Substitutions in a minibinder against GreA

The target is transcription elongation factor GreA from Bacilli.

Target sequence: MVEKVYPMTLEGKEKLEQELEELKTIKRKEIVERIKIARSFGDLSENSEYESAKDEQAFVEGRITTLENMIRFAEIIDNDGVDQDEVSIGKTVTFQELPDGEEEEYTIVGSAEADPFSGKISNDSPIAQALIGKQLGDQVIIATPGGDMTVKITKVEAN

Starting binder sequence: SEEEEEFEESKRKLLELFNEKIEELEEEAEEGDPEAAHDLRIYRQGREMLRKLKSKEAARQFMMFLLKSGLDPEDYAEIAELFKPIMKLYQ

This is the structural model for those sequences.
Amino acid sequence: MVEKVYPMTLEGKEKLEQELEELKTIKRKEIVERIKIARSFGDLSENSEYESAKDEQAFVEGRITTLENMIRFAEIIDNDGVDQDEVSIGKTVTFQELPDGEEEEYTIVGSAEADPFSGKISNDSPIAQALIGKQLGDQVIIATPGGDMTVKITKVEAN
Amino acid sequence: SEEEEEFEESKRKLLELFNEKIEELEEEAEEGDPEAAHDLRIYRQGREMLRKLKSKEAARQFMMFLLKSGLDPEDYAEIAELFKPIMKLYQ
């Protein structure tokens, strides 16, 4: 079965590599020591710490596996040759919902880096898909469950 | 009222869909699938937004969340259809 390719910028990949290194060389060791200490106690509160440490161990090992796969199958997207006013992965885009909505700013990233609550939207999200390839000043129609939303791109900048 | 019943039924169906997908994704994420782990985070966030969905602003925020989330197109389409009655109510 073929693993999915993960588009990202070079900077994005480097951030994932840094996180992976920290998890492998620092966090993993800290958790093993935490578990060792928790096991040396014999009352209910130490059992609680043991369970908490085991839960974090599982999270850390899962994150390591996830990061290793994402980095292994990363597809580096390069903005060289892309017009600075053109929306693409790695750009921060500001748009305003017409006719009088407020401006919203989002950074378009690969799916591995996406965090909608921090303003990092996946390049394959409906908003990003509608905006990629468009230019500063363009009016773009985004289909939504509530009907079409028209936005105007008011700023495009490299991240 | 009939409108309140339709709203609650749509919300209930959405929560059922999210719970089912979260369960599936939890198994896949434990197997180390990075796409499943990503989608799981998104579905858990969406479920919390649905639990708190009681106003026009909350409905718009959920809509924007869906538009920003990069969900699988088939899942997005199903969620969008179930969500339409809620958006129609709040316009």

All structures and binding effects here come from computation rather than measurement, and they may be mistaken.

1. Problem: The starting binder is the first template, the design to beat. Its Glu30 has no stable target contact, while in helix 2, Pro34 rests on target Thr66 and Asn69, and Ala37 grazes Thr66. What does Glu30Arg + Pro34Gly + Ala37Val do? Solution: The variant outperforms in silico and becomes the template. Gly34 hydrogen-bonds through its backbone to target Thr66, Val37 packs against target Phe59, and Arg30 has no stable partner in this model. Removing the proline ring and adding a hydrophobic branch may seat the helix better, though no substitution can be credited alone.

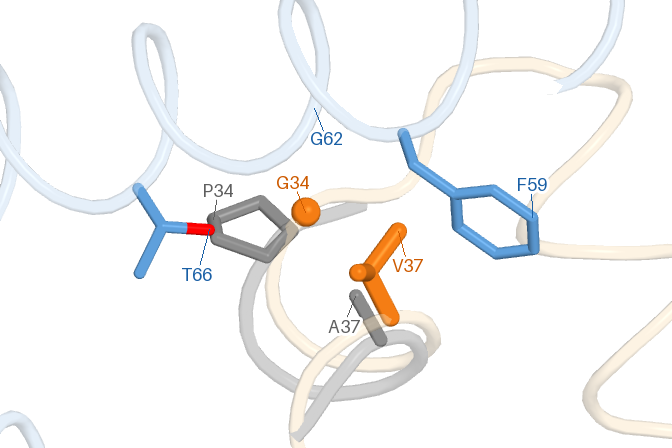
Pro34Gly + Ala37Val near target Phe59, Gly62 and Thr66, with the old binder overlaid on the new pose, old side chains gray, new ones orange and target residues blue. Dashes in these pictures mark polar contacts in a single prediction; a bond that most other predictions lack is treated as absent in the text.

2. Problem: Binder Gln45 lies against target Phe117, and loop residue Gly70 brushes target Asp124 and Ser125. How does Gln45Ile + Gly70His compare? Solution: Predicted affinity is essentially unchanged, so the template stays. Ile45 still meets Phe117, and His70 leans on target Ser122 and Asp124. The extra bulk seems tolerated but unrewarded.

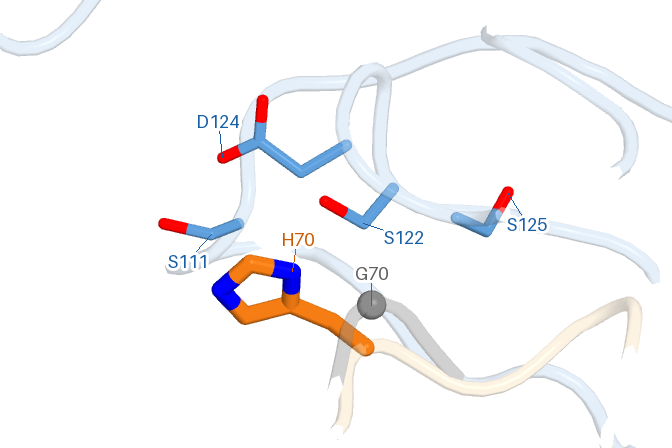
Gly70His beside target Ser111, Ser122, Asp124 and Ser125.

3. Problem: In binder helix 3, Lys68 packs against target Tyr106 and Ile121. What follows from Lys68Gly? Solution: This substitution is expected to enhance affinity and is carried forward. Gly68 forms a backbone-to-backbone hydrogen bond with target Ser122. Binder Met63 gains target Pro145, Met64 gains Phe95, and Gln45 trades Phe117 for a hydrogen bond to Asp115, while Tyr76 loses Pro126. Removing a long, charged side chain from a largely nonpolar site probably lets the backbones approach.

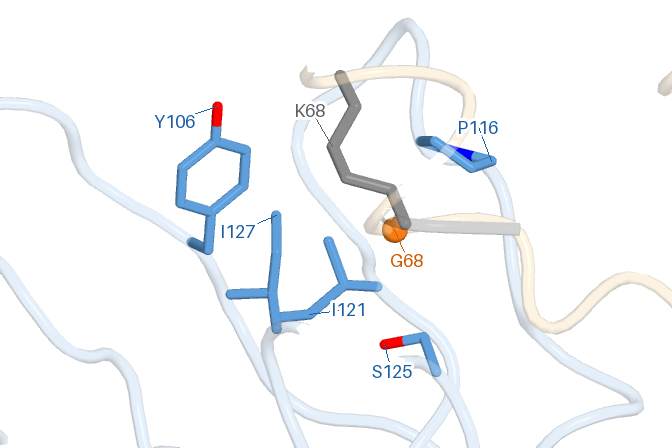
Lys68Gly among target Tyr106, Pro116, Ile121, Ser125 and Ile127.

4. Problem: Binder Arg60 forms salt bridges with target Glu97 and Glu104, Phe65 contacts target Pro116, and Lys84, in helix 4, contacts target Pro145. What happens with Arg60Leu + Phe65Met + Lys84Pro? Solution: The variant underperforms badly in silico and is dropped. No reliable pose emerges, so its contacts are unknown. Leucine cannot pair with the glutamates and proline can disrupt a helix, making both plausible causes.

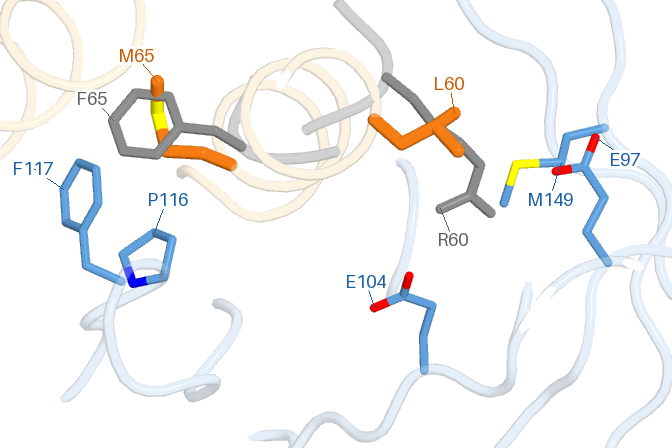
Phe65Met + Arg60Leu with target Glu97, Glu104, Pro116, Phe117 and Met149.

5. Problem: Binder Arg41 pairs with target Asp115, and Gly68 bonds to the backbone of target Ser122. How does Arg41Glu + Gly68Ala fare? Solution: It performs on a par with the template in silico and is not kept. Glu41 has no lasting contact, while Ala68 lightly touches its neighbors, including target Tyr106 and Ile121, without the Ser122 bond. Binder Gln45 and Tyr76 regain target Phe117 and Pro126, perhaps offsetting the losses. A methyl group apparently fits at position 68.

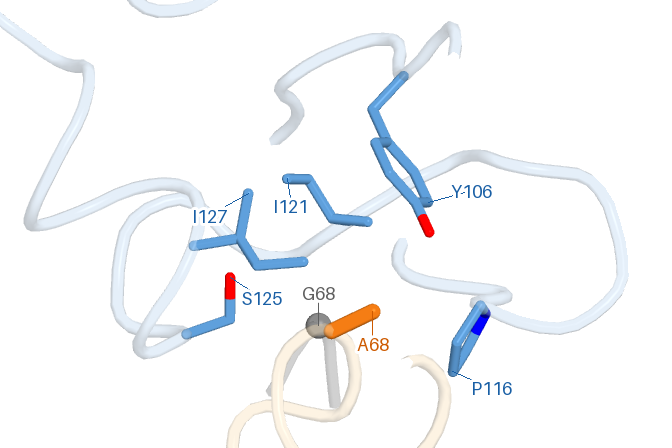
Gly68Ala among target Tyr106, Pro116, Ile121, Ser125 and Ile127.

6. Problem: Binder Ile42 only skims target Ala114 and Pro116, and Phe65 sits against Pro116. What is the effect of Ile42Asp + Phe65Val? Solution: The pair is expected to enhance affinity, giving a new template. Val65 contacts both Pro116 and target Phe117. Asp42 also packs on Phe117, as does binder Gln45, which gives up its bond to target Asp115. The smaller valine may let this target loop settle between helices 2 and 3, but the two contributions cannot be separated.

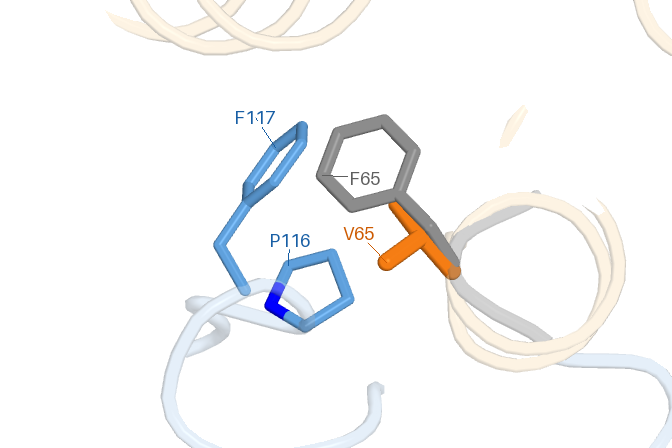
Phe65Val next to target Pro116 and Phe117.

7. Problem: Binder His38, in helix 2, lightly touches target Arg63, Ser111, Ala112 and Ala114. Does His38Lys change anything? Solution: No appreciable shift in affinity is predicted, and histidine stays. Lys38 hydrogen-bonds to the Ala114 backbone, and the backbone of binder Glu35 bonds to target Thr66. Such bonds may do little more than replace bonds to water.

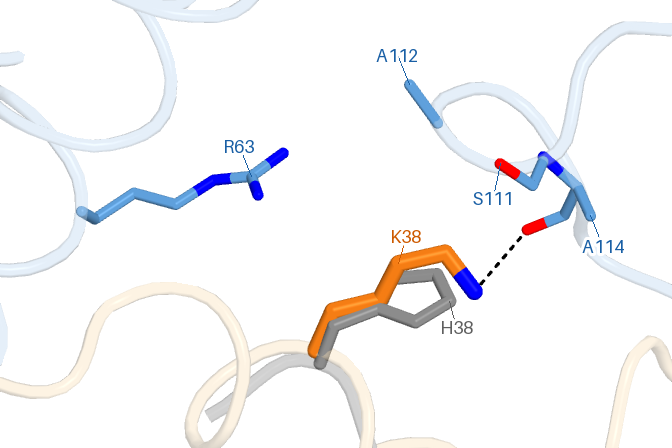
His38Lys with target Arg63, Ser111, Ala112 and Ala114.

8. Problem: Gly46, in binder helix 2, grazes target Phe117, and Tyr76, in helix 4, rests on target Pro126. What comes of Gly46Ile + Tyr76Phe? Solution: The combination is expected to reduce affinity and is set aside. Phe76 keeps the Pro126 contact, and binder His38 gains contacts with target Arg63 and Ala112. Ile46 presses on Phe117 while binder Asp42 loses it, suggesting that the added bulk disturbs the fit around that ring.

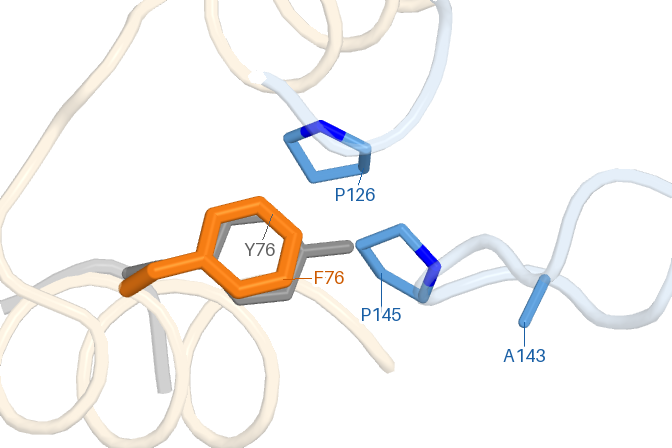
Tyr76Phe near target Pro126, Ala143 and Pro145.

9. Problem: Binder Phe7 and Leu89, in the first and last helices, have no stable target contacts, and Gly70 brushes target Ser122, Asp124 and Ser125. Where does Phe7Ala + Gly70Ala + Leu89Tyr land? Solution: In silico it draws level, leaving the template in place. Ala70 packs against Asp124, while Ala7 and Tyr89 stay clear of the target. Little changes at the interface, which probably explains the tie.

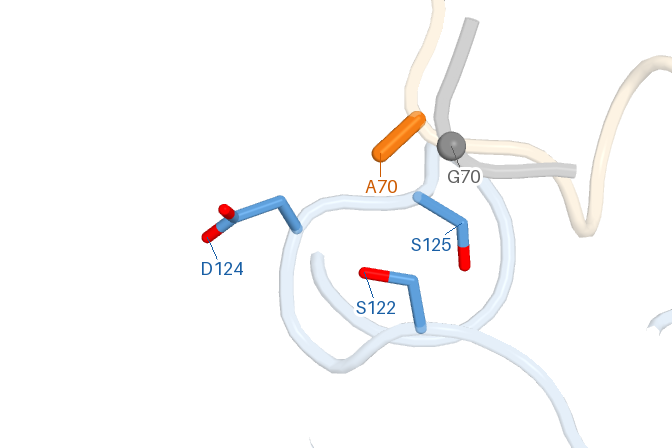
Gly70Ala beside target Ser122, Asp124 and Ser125.

10. Problem: Binder Glu26 skims target Phe59, and Arg60 pairs with target Glu97 and Glu104. Binder Leu67 nestles against target Pro126, Ile127 and Thr144, with a hydrogen bond between its backbone and that of Ile127. What does Glu26Ala + Arg60Gln + Leu67Arg do? Solution: It is expected to reduce affinity sharply and is discarded. The complex cannot be modelled with confidence. Glutamine cannot form salt bridges, and arginine brings charge to a mostly nonpolar site; either could be responsible.

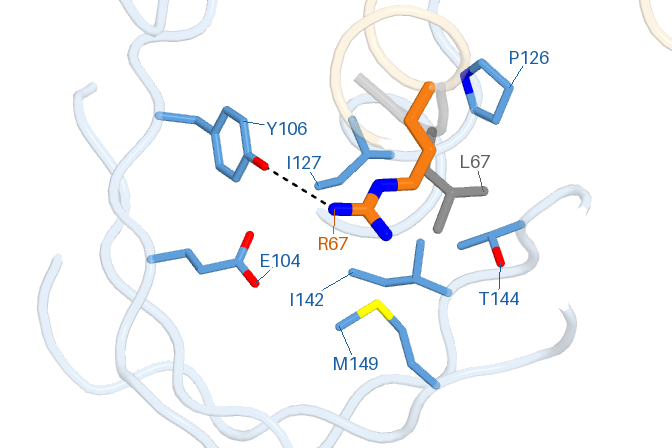
Leu67Arg with target Glu104, Tyr106, Pro126, Ile127, Thr144 and Met149.

11. Problem: Binder Ala29 contacts target Phe59, Met63 lies on target Thr144 and Pro145, and Gly68 bonds to target Ser122. How does Ala29Glu + Met63Ile + Gly68Val perform? Solution: The template holds, as this variant underperforms by a wide margin in silico. Glu29 and Ile63 make only glancing contacts. Val68 packs against target Tyr106, Pro116 and Ile121 without the Ser122 bond, binder Asp42 and Gln45 lose target Phe117, and Met64 loses target Phe95. Valine may wedge the surfaces apart, although all three substitutions could contribute.

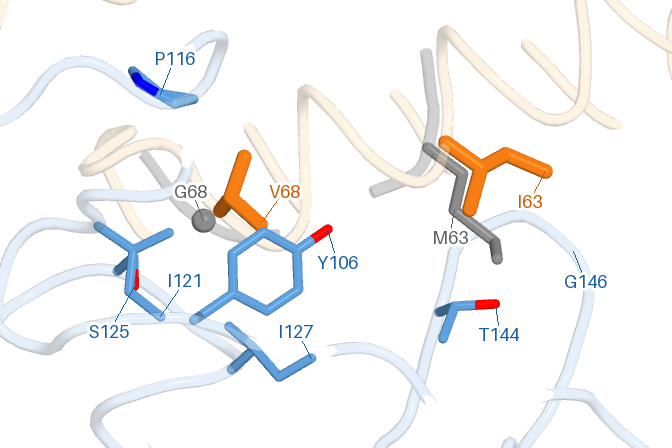
Gly68Val + Met63Ile with target Tyr106, Pro116, Ile121, Ile127 and Thr144.

12. Problem: Binder Leu67 sits against target Pro126, Ile127 and Thr144, Gly70 grazes the target loop around Asp124, and Ala80 touches target Pro145. What results from Leu67Gln + Gly70Ala + Ala80Val? Solution: The variant underperforms in silico and is not adopted. Gln67 keeps leucine's contacts, adding Pro145 and a hydrogen bond to the backbone of target Ala143. Ala70 meets Asp124 and Val80 stays on Pro145, but binder Lys84 loses Pro145 and Met64 loses target Phe95. Since Ala70 was tolerated in variant 9, burying a polar amide or crowding Pro145 is the likelier cost.

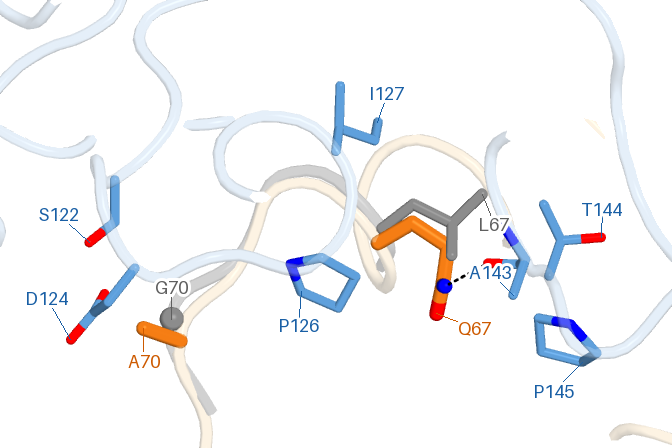
Leu67Gln + Gly70Ala near target Asp124, Pro126, Ile127, Ala143, Thr144 and Pro145.

13. Problem: Phe83, in binder helix 4, packs against target Pro145. What does Phe83Leu do? Solution: Computed affinity holds about steady, and the template is retained. Leu83 covers the same proline, so this contact apparently does not require an aromatic ring.

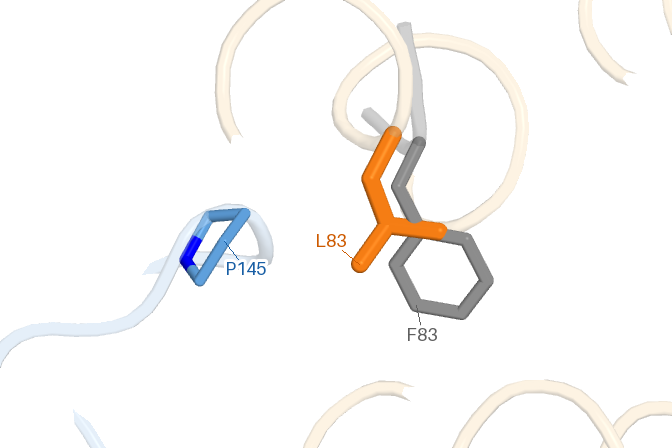
Phe83Leu against target Pro145.

14. Problem: Binder Gln45 contacts target Phe117, Leu67 sits against target Pro126, Ile127 and Thr144, and Lys84 lies on target Pro145. How does Gln45Tyr + Leu67Phe + Lys84Pro compare? Solution: It underperforms severely in silico and goes no further. There is no trustworthy pose to inspect. The larger rings may not fit, and the helix-breaking Pro84, shared with variant 4, is also a suspect.

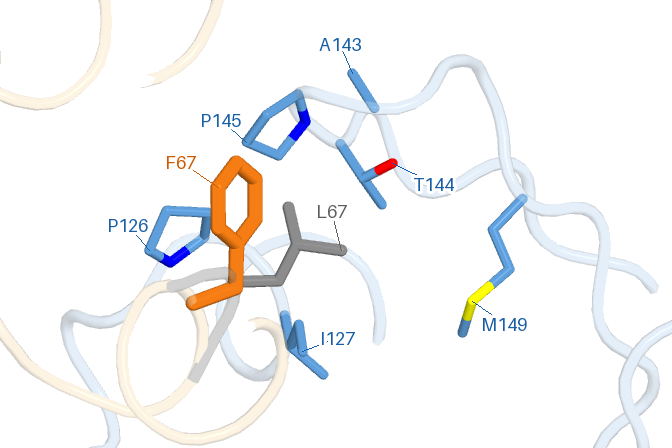
Leu67Phe with target Pro126, Ile127, Ala143, Thr144, Pro145 and Met149.

15. Problem: In the current template's helix 1, Glu26 brushes target Phe59, and Arg30 now lies against target Asp55 and Phe59. Binder Leu66 grazes target Pro145. What follows from Glu26Asp + Arg30Gln + Leu66Ser? Solution: These substitutions are expected to reduce affinity, so none is kept. All three new residues lack stable target contacts, and binder Asp42 loses target Phe117. The shorter side chains probably cannot reach, and serine may also loosen the binder's own packing.

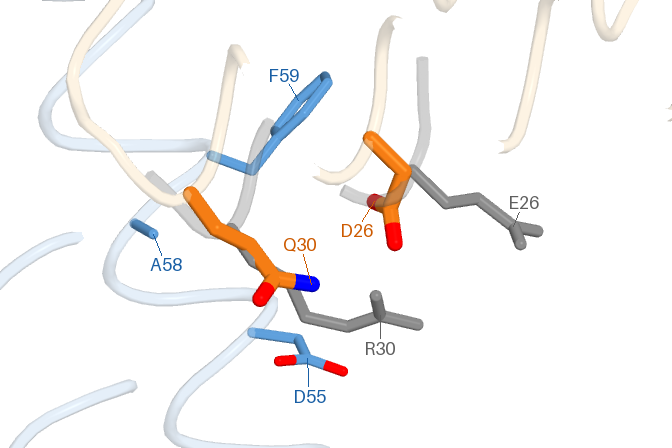
Arg30Gln + Glu26Asp near target Asp55, Ala58 and Phe59.

16. Problem: Binder Gly68 hydrogen-bonds to the backbone of target Ser122. What does Gly68Leu do on its own? Solution: Leucine underperforms glycine in silico, and glycine remains. Leu68 packs against target Tyr106, Ile121 and Ile127, but the Ser122 bond disappears. Despite some gains elsewhere, binder Asp42, Met64 and Val65 lose target Phe117, Tyr106 and Pro116, respectively. Together with the lysine, alanine and valine results, this suggests that small size matters more here than hydrophobic contact.

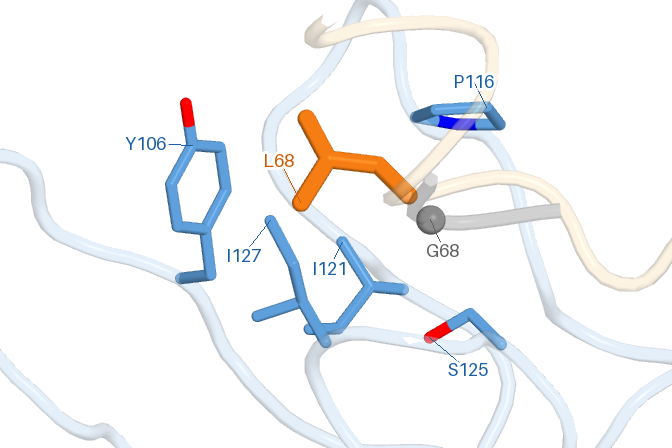
Gly68Leu among target Tyr106, Pro116, Ile121, Ser125 and Ile127.

17. Problem: Binder Gln45 rests on target Phe117. What is the effect of Gln45Arg? Solution: The prediction shows no real change in affinity, and the template stands. Arg45 keeps Phe117 and adds a salt bridge to target Asp115. The cost of stripping water from both charges may cancel their attraction.

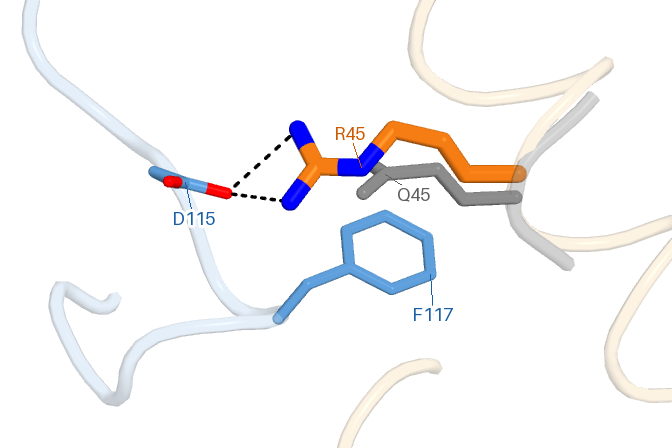
Gln45Arg beside target Asp115 and Phe117.

18. Problem: Binder Gln45 contacts target Phe117, and Tyr76 contacts target Pro126. How does Gln45Arg + Tyr76Phe fare? Solution: The variant matches the template in silico without replacing it. Arg45 again meets Phe117 and pairs with target Asp115, while Phe76 stays on Pro126. The tyrosine hydroxyl seems dispensable, which points to Gly46Ile as the likely liability in variant 8.

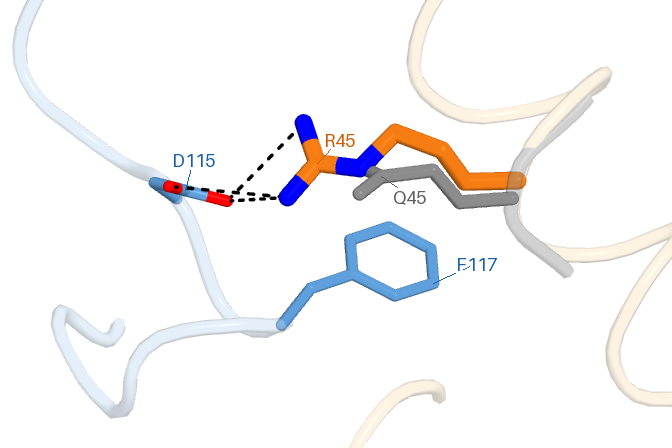
Gln45Arg in the double variant, with target Asp115 and Phe117.

The best design is variant 6, carrying Glu30Arg + Pro34Gly + Ala37Val + Ile42Asp + Phe65Val + Lys68Gly. It far outperforms the starting binder in silico, and its interface is predicted with confidence.

Final binder sequence: SEEEEEFEESKRKLLELFNEKIEELEEEAREGDGEAVHDLRDYRQGREMLRKLKSKEAARQFMMVLLGSGLDPEDYAEIAELFKPIMKLYQ

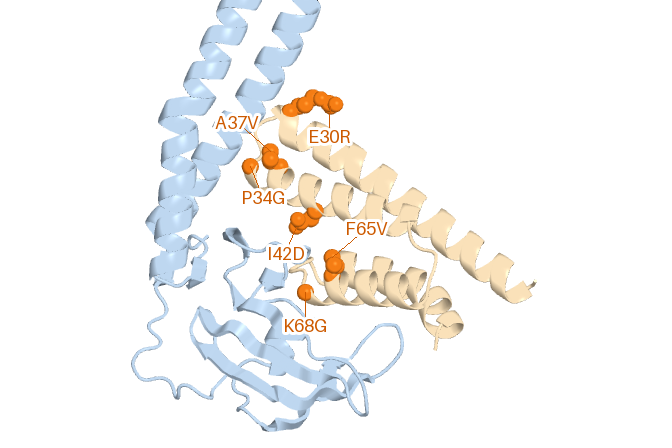
The whole final complex, with the target pale blue, the binder pale orange and side chains that differ from the start as orange spheres.

The predictions favor a binder whose helix 3 lies close against the target. Position 68 should be tiny: glycine allows a backbone bond to target Ser122, and alanine appears tolerated. Around it, the favored residues are leucine at 67 against target Pro126, Ile127 and Thr144, methionines at 63 and 64 on the neighboring nonpolar surface, and arginine at 60 facing target Glu97 and Glu104. Positions 60, 63 and 67 were changed only in combinations, and 64 never, so their individual importance is inferred.

On the flanks, the models favor surrounding target Phe117 with binder Asp42, Gln45, Met49 and Val65, and covering target Phe59 with Ala29, Arg30 and Val37, with glycine nearby at 34. Helix 4 presents Tyr76 to target Pro126 and Ala80, Phe83 and Lys84 to target Pro145; phenylalanine at 76 or leucine at 83 serves about equally well.

The predictions argue against bulk at 68 and probably 46, and more tentatively against losing the charge at 60, replacing leucine at 67 or putting proline at 84. Extra polar bonds from positions 38 and 45 bring no predicted gain in affinity.